# Tuning a minibinder against a Methanobrevibacter protein

The target was a replication protein A C-terminal domain-containing protein from Methanobrevibacter, possibly just one domain of it.

Target: MINITRNEEVVLNQIKIYAIEYPEGVPVNILRKELGFHEYDLVHILEELQDKGLVVFKDNTAQLSESEKEINTVNSKKDLEELELNQKEKDSYKLIQELVDDRNLVSKYTLEGHLLYGDLELSNFRMYHIILSLQNKGLLKSIDKDDGEYYLLVE

Starting 65-residue minibinder: MTYRERIEDDLELFEELLDKLERMGADEEIFEVLLEEFRRVVDEETYREGKRIFDEFMRRWRARQ

Predicted starting complex, target first:
């Protein structure tokens, strides 16, 4: 059984739909335009799907990989262990849990400051990828408020 | 970590991601997407060093095509 996130499921299903029109692979720009993802966000999701053996990403196109394994879409909150977080992601998630207020919000400034200059000592690009991964796994959301940018720790 | 060490860590990750994308079968368009994201996230000094790494990577990649 292969576990995928909700975002991975959305992308995988769109590839299945387009597979008829694009039998040698769906161009990434077509997927991005249809789904409304930022380009790098989509590339990240495709990397995860390929790592799971569900997609072959080649020549800027994505096509289904033949897999006999059953696919399970993971609910982020109730199935946290099945999300397969790496150690840096786990440590970051734990820190986020400590920093959020009673609404599960933490300001972007506060969280990123702790990730960069606290015990984890992440670099900018590495922090960016960890946050992107947690968002794609459904654990974290970006929220824009009138008084600033926040992250929401998803229930 | 020192400022220099942070730059080097970002560059290490950037190069690892270029190599991963190449192994995945990405082409020039996708490599440029990664470079633009790097540019957006890191400071100008880090980006200039990353751009040199990128240009060398692209030269080598094109030679293999």
């Amino acid at each position: 059984m292969i576990n995928i996130t909700r975002n991975e499921e959305v992308v995988l299903n769109q590839i299945k739909i387009y597979a008829i029109e694009y039998p040698e692979g769906v161009p990434v720009n077509i997927l991005r335009k249809e789904l409304g993802f930022h380009e790098y966000d989509l590339v990240h999701i495709l990397e995860e799907l390929q790592d799971k053996g569900l997609v072959v990403f080649k020549d800027n196109t994505a096509q289904l990989s033949e897999s006999e394994k059953e696919i399970n879409t993971v609910n982020s909150k109730k199935d946290l262990e099945e999300l397969e977080l790496n150690q840096k992601e786990k440590d970051s998630y734990k820190l986020i849990q400590e920093l959020v207020d009673d609404r599960n919000l933490v300001s972007k400034y506060t969280l990123e400051g702790h990730l960069l200059y606290g015990d984890l000592e992440l670099s900018n690009f590495r922090m960016y990828h960890i946050i992107l991964s947690l968002q794609n796994k459904g654990l974290l959301k970006s929220i824009d408020k009138d008084d600033g940018e926040y992250y929401l720790l998803v229930e | 970590m020192t400022y220099r060490e942070r730059i080097e860590d970002d560059l290490e990750l950037f190069e690892e991601l270029l190599d991963k994308l190449e192994r995945m079968g990405a082409d020039e368009e996708i490599f440029e997407v990664l470079l633009e994201e790097f540019r957006r996230v890191v400071d100008e000094e880090t980006y200039r060093e990353g751009k040199r790494i990128f240009d060398e990577f692209m030269r080598r990649w094109r030679a293999r095509q």

The binder laid its first two helices across the site. Several of its side chains surrounded target F125, while aspartates reached the neighbouring S123, N124 and R126. Helix 2 ran past target Y40 and Y128, and the turn between the helices met target D59 and N60.

All structures and binding effects here were computed by a predictive model, not measured. Each variant was built on the best design so far, called the reference.

## 1. D27→N

Binder D27, in the turn, only grazed target N60. With asparagine there, predicted binding was essentially unchanged. N27 formed hydrogen bonds to target N60, but without a clear benefit the mutation was left behind.

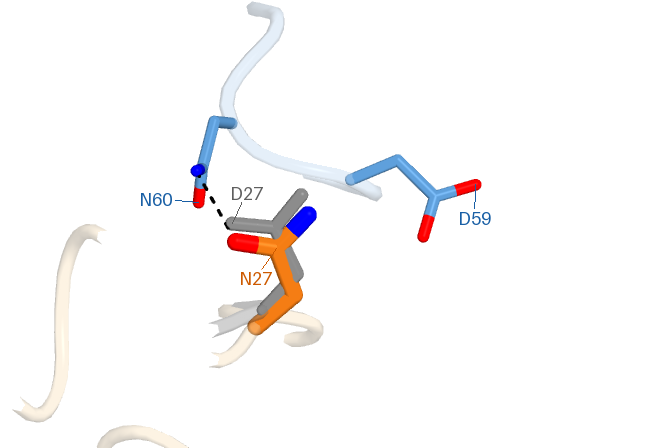
D27→N beside target D59 and N60, with the old side chain gray, the new one orange and target residues blue. Each close-up shows one of several predicted models, with close polar atoms joined by dashes; only those that persist from model to model count as bonds in the text.

## 2. M1→R and R6→Y

Binder M1 lay against target E121. R6, on helix 1, hydrogen-bonded to the backbone of target L116 and L122 and leaned on Y117. Predicted binding was greatly reduced. The model could not place this variant reliably, leaving no new contacts to interpret.

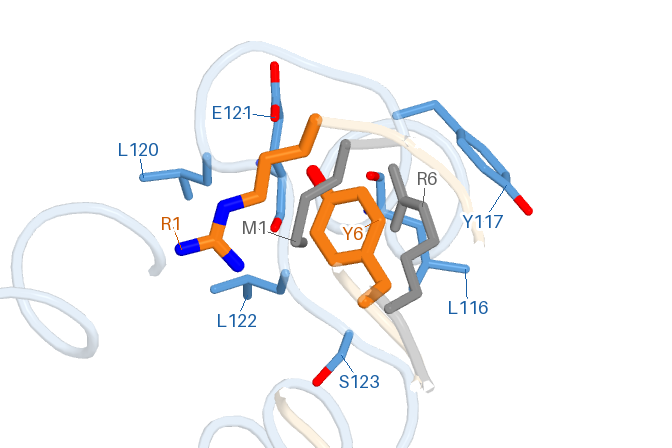
M1→R and R6→Y, laid onto the reference pose near target L116, Y117, E121 and L122.

## 3. M24→H and V33→M

On helix 1, M24 rested against target E47, Q50 and F57; on helix 2, V33 touched target E39 and Y40. The pair made a poorer predicted binder. H24 hydrogen-bonded to target E47 and Q50 but left F57, and M33 kept only target E39. Losing either aromatic contact may have mattered.

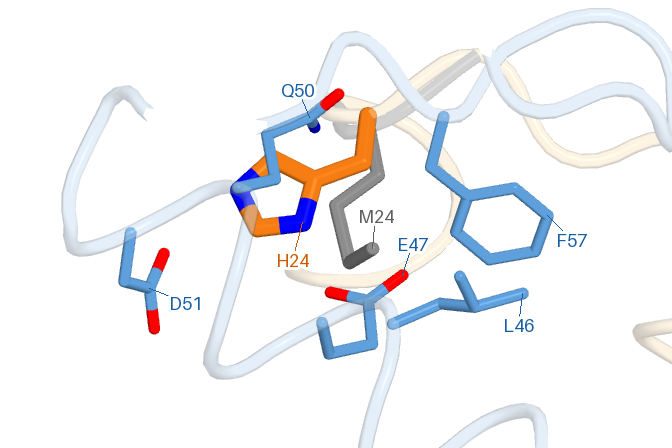
M24→H among target E47, Q50 and F57.

## 4. F14→L

F14, on helix 1, was part of the cluster around target F125. The variant was predicted to bind more weakly. Leucine hardly reached that ring, and binder D10 and L34 also lost contacts, suggesting that the smaller side chain loosened the cluster.

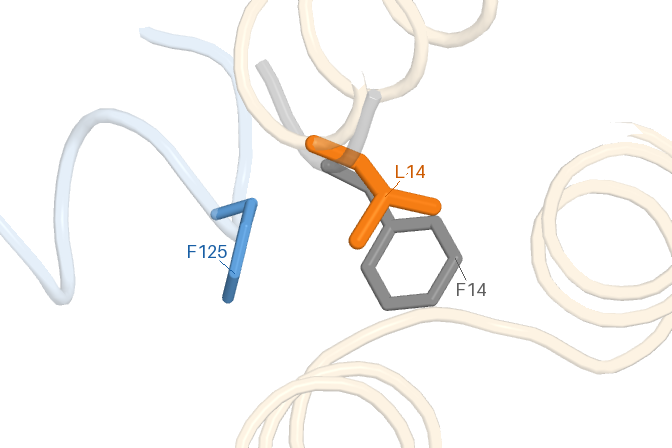
F14→L next to target F125.

## 5. R6→W and E37→F

Binder R6 held the target backbone, while E37, on helix 2, touched target Y40 and hydrogen-bonded to Y128. Predicted binding stayed about level, and neither mutation was kept. W6 lay against target L116, Y117 and S123, and F37 against target Y40, F125, Y128 and L132. Broader packing may have offset the lost hydrogen bonds.

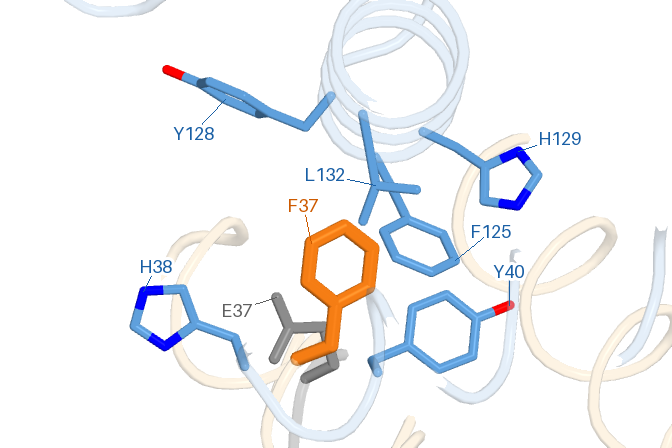
E37→F among target Y40, F125, Y128 and L132.

## 6. K20→L and I30→L

K20, on helix 1, formed a salt bridge with target D51, and I30, on helix 2, nestled against target V43, F57 and N60. Together the mutations were expected to hurt binding. L20 touched target E47 instead, and L30 traded target F57 and N60 for E39. Either change could have been responsible.

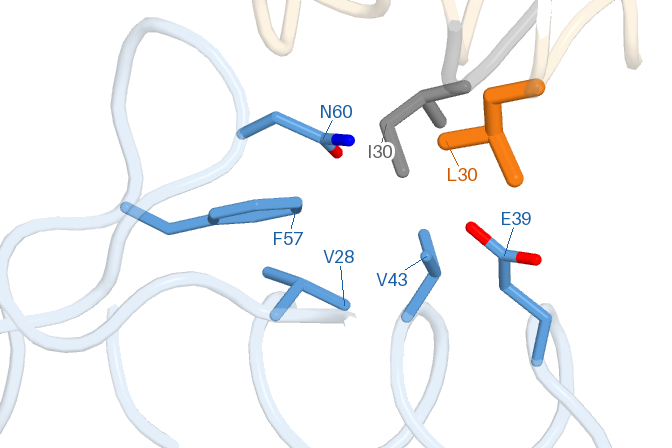
I30→L near target E39, V43, F57 and N60.

## 7. L13→A and K20→E

L13, on helix 1, covered target F125 and R126, and binder K20 paired with target D51. This variant was a far poorer predicted binder. A13 still touched the same partners, and E20 hydrogen-bonded to target H129. Alanine buries less surface, and glutamate brought negative charge near target E47 and D51, so both are plausible causes.

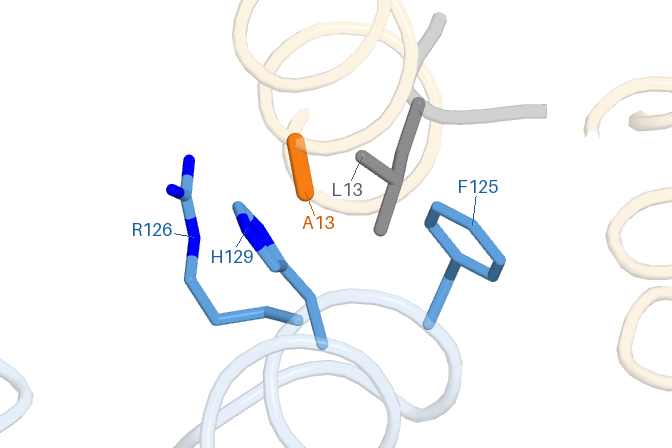
L13→A beside target F125, R126 and H129.

## 8. E36→R and I53→V

Neither E36, on helix 2, nor I53, on helix 3, had a lasting contact with the target. Predicted binding improved, and this variant became the reference. R36 formed a salt bridge with target E39, and binder E29 no longer sat close to that like charge. V53 still had no partner, which makes the charge reversal the likelier cause, although it was never tested alone.

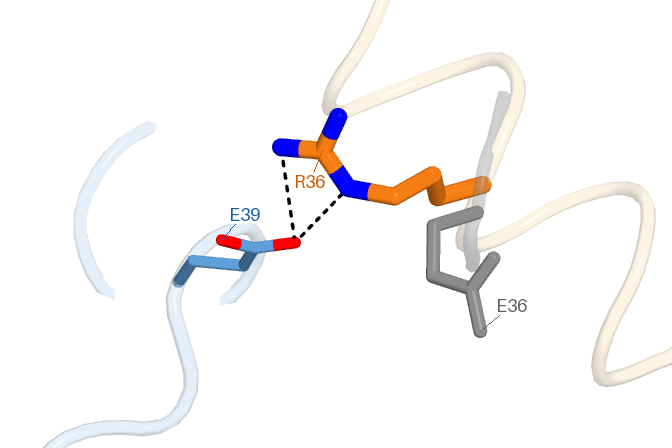
E36→R beside target E39.

## 9. D9→L and F38→V

D9, on helix 1, hydrogen-bonded to target S123 and formed a salt bridge with R126. F38, on helix 2, pressed on target F125. The variant was predicted to bind much more weakly, and no trustworthy arrangement of the complex emerged. Removing a polar anchor, shrinking a hydrophobic contact, or both could explain this.

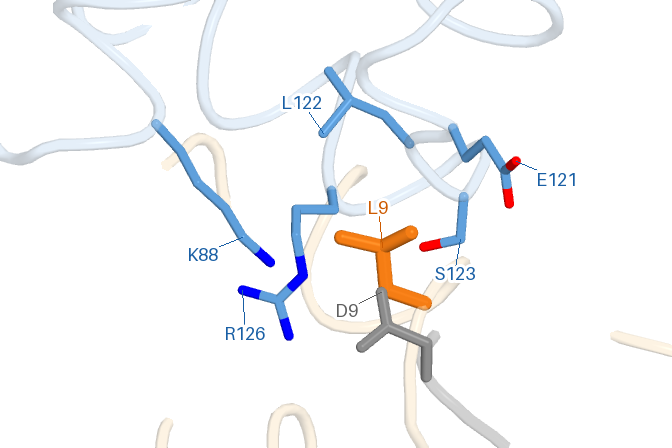
D9→L, laid onto the reference pose near target S123 and R126.

## 10. F38→Y

Binder F38, in contact with target F125, gained a hydroxyl group. Predicted binding was about the same, so phenylalanine stayed. Y38 still met target F125, suggesting that either ring could do the job.

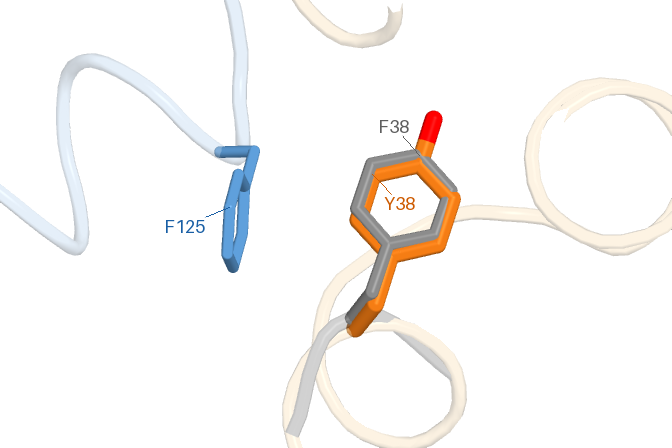
F38→Y next to target F125.

## 11. D10→E

D10, on helix 1, hydrogen-bonded to target S123 and the backbone of N124 and F125. Lengthening it by one carbon reduced predicted binding. E10 kept those bonds, but binder R6, L13 and E37 lost packing against target Y117, H129 and Y128, respectively. The longer side chain may have nudged the surfaces apart.

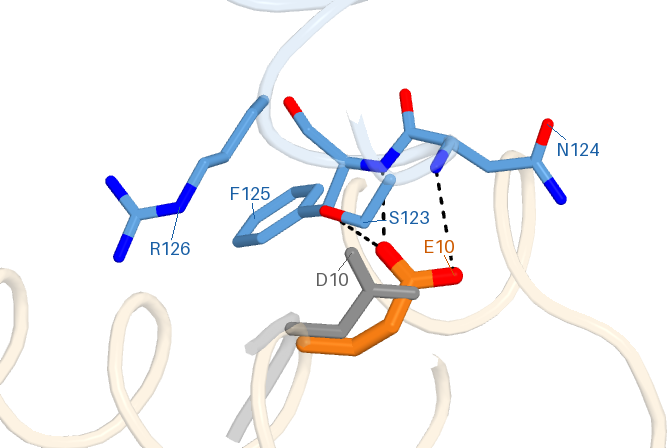
D10→E against target S123, N124, F125 and R126.

## 12. M24→L

In the reference, binder M24 touched target L46, E47 and F57 and made a backbone hydrogen bond to Q50. Leucine gave a poorer predicted binder. It contacted only target E47 and Q50, so methionine's longer, flexible chain probably reached the hydrophobic patch better.

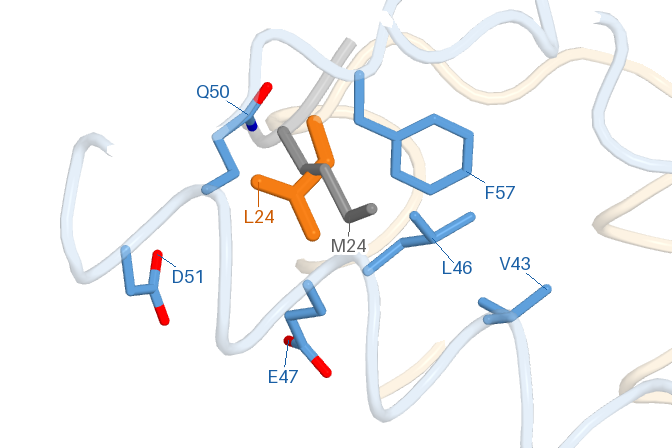
M24→L among target L46, E47, Q50 and F57.

## 13. F14→L and D27→N

Two earlier mutations were combined, at binder F14, which rested on target F125, and binder D27, which skimmed target N60. Predicted binding was roughly unchanged, and the reference stood. L14 again fell almost out of reach of its partner, while N27 hydrogen-bonded to target N60. A loss and a gain may have cancelled.

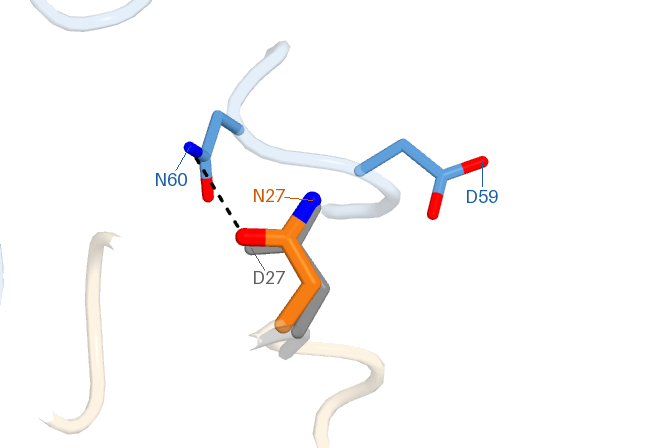
D27→N near target D59 and N60.

## 14. D27→N

Binder D27, still only brushing target N60, was now mutated alone in the reference carrying R36 and V53. The variant was predicted to bind more tightly and became the new reference.

N27 hydrogen-bonded to target N60, and binder G25 regained a backbone bond to target D59 that had disappeared in variant 8. Removing a negative charge near that aspartate may have settled the turn. The starting design already had the G25 bond, which might explain why variant 1 gained nothing.

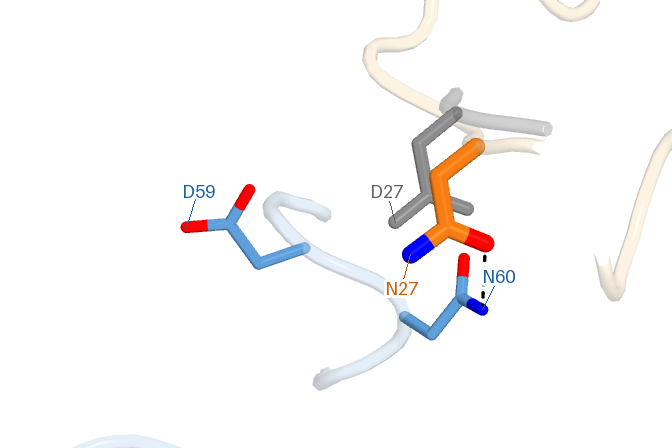
D27→N alongside target D59 and N60.

## 15. L17→K

L17, on helix 1, lay against target F125 and H129. Lysine made a better predicted binder and was carried forward. K17 kept only target H129, binder D10 gained packing on target N124, and binder N27 lost its backbone bond to target N60.

These contacts do not readily explain the gain. A positive charge may have suited nearby target E47, though no salt bridge appeared.

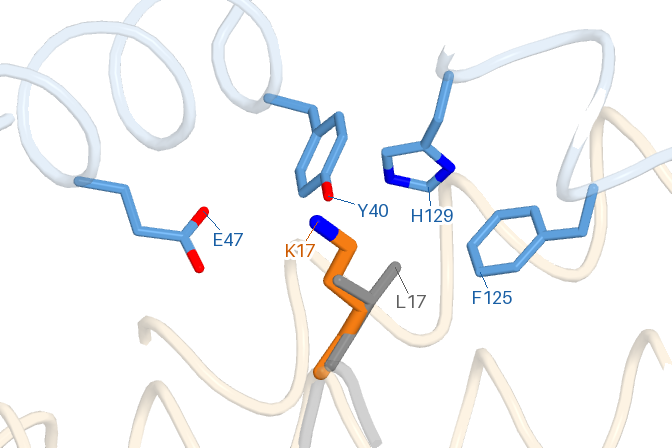
L17→K among target Y40, E47, F125 and H129.

## 16. R6→Y

Binder R6, which gripped the backbone of target L116 and L122, was this time replaced alone. Predicted binding was sharply reduced. The binder shifted position, leaving Y6 with just a glancing contact to target D144. Tyrosine apparently supplied neither arginine's hydrogen bonds nor the packing tryptophan made in variant 5. This mutation could also have been enough to account for variant 2.

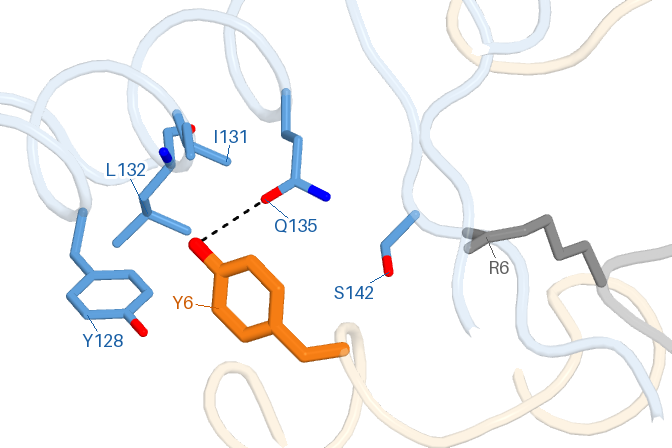
R6→Y, with the old binder laid onto the new pose near target Y128, I131, L132 and Q135.

## 17. K20→N

Binder K20 was paired with target D51. Asparagine left predicted binding essentially unchanged, and lysine was retained. N20 lost the salt bridge and scarcely reached target E47. The bridge therefore seemed dispensable here, so its loss alone may not explain variants 6 and 7.

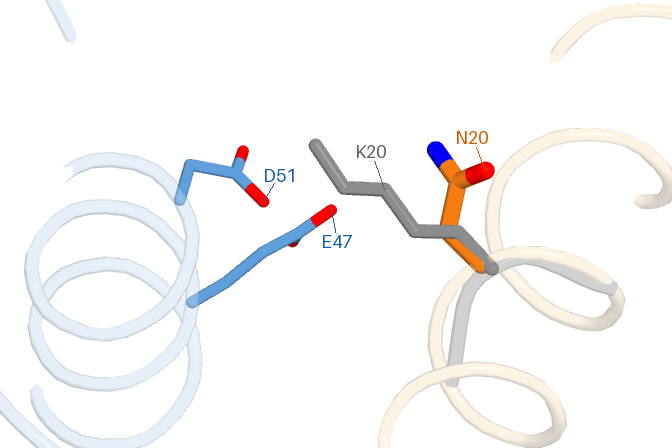
K20→N near target E47 and D51.

## What this target wants from a binder

The best design was variant 15, carrying L17→K, D27→N, E36→R and I53→V: MTYRERIEDDLELFEEKLDKLERMGANEEIFEVLLREFRRVVDEETYREGKRVFDEFMRRWRARQ

It was predicted to bind far more tightly than the start, with a confidently modelled interface. In the final model, binder N27 met target D59 rather than N60, so its exact partner was uncertain.

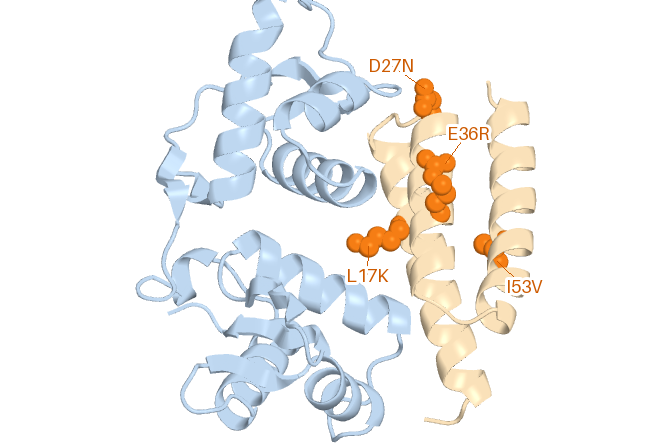
The final complex, with the target pale blue, the binder pale orange and the mutated side chains as orange spheres.

The predictions favor a hydrophobic collar around target F125, formed by binder L13, F14, L34, F38 and V41. Position 14 preferred phenylalanine to leucine, and position 38 accepted phenylalanine or tyrosine. Beside the collar, they favor arginine at 6 and a short aspartate at 10, both bonded to the target backbone. Methionine at 24, alongside I30, covered a second patch around target F57.

Along the acidic rim, the predictions favor neutral or positive binder residues: asparagine at 27 by target D59, lysine at 17 near target E47, and probably arginine at 36 opposite target E39.

The clearest things to avoid in the binder are tyrosine at 6, glutamate at 10 and leucine at 14 or 24. Removing D9, shrinking L13 or F38, and placing an acid at 20 also look risky, though each was tested only with a second mutation.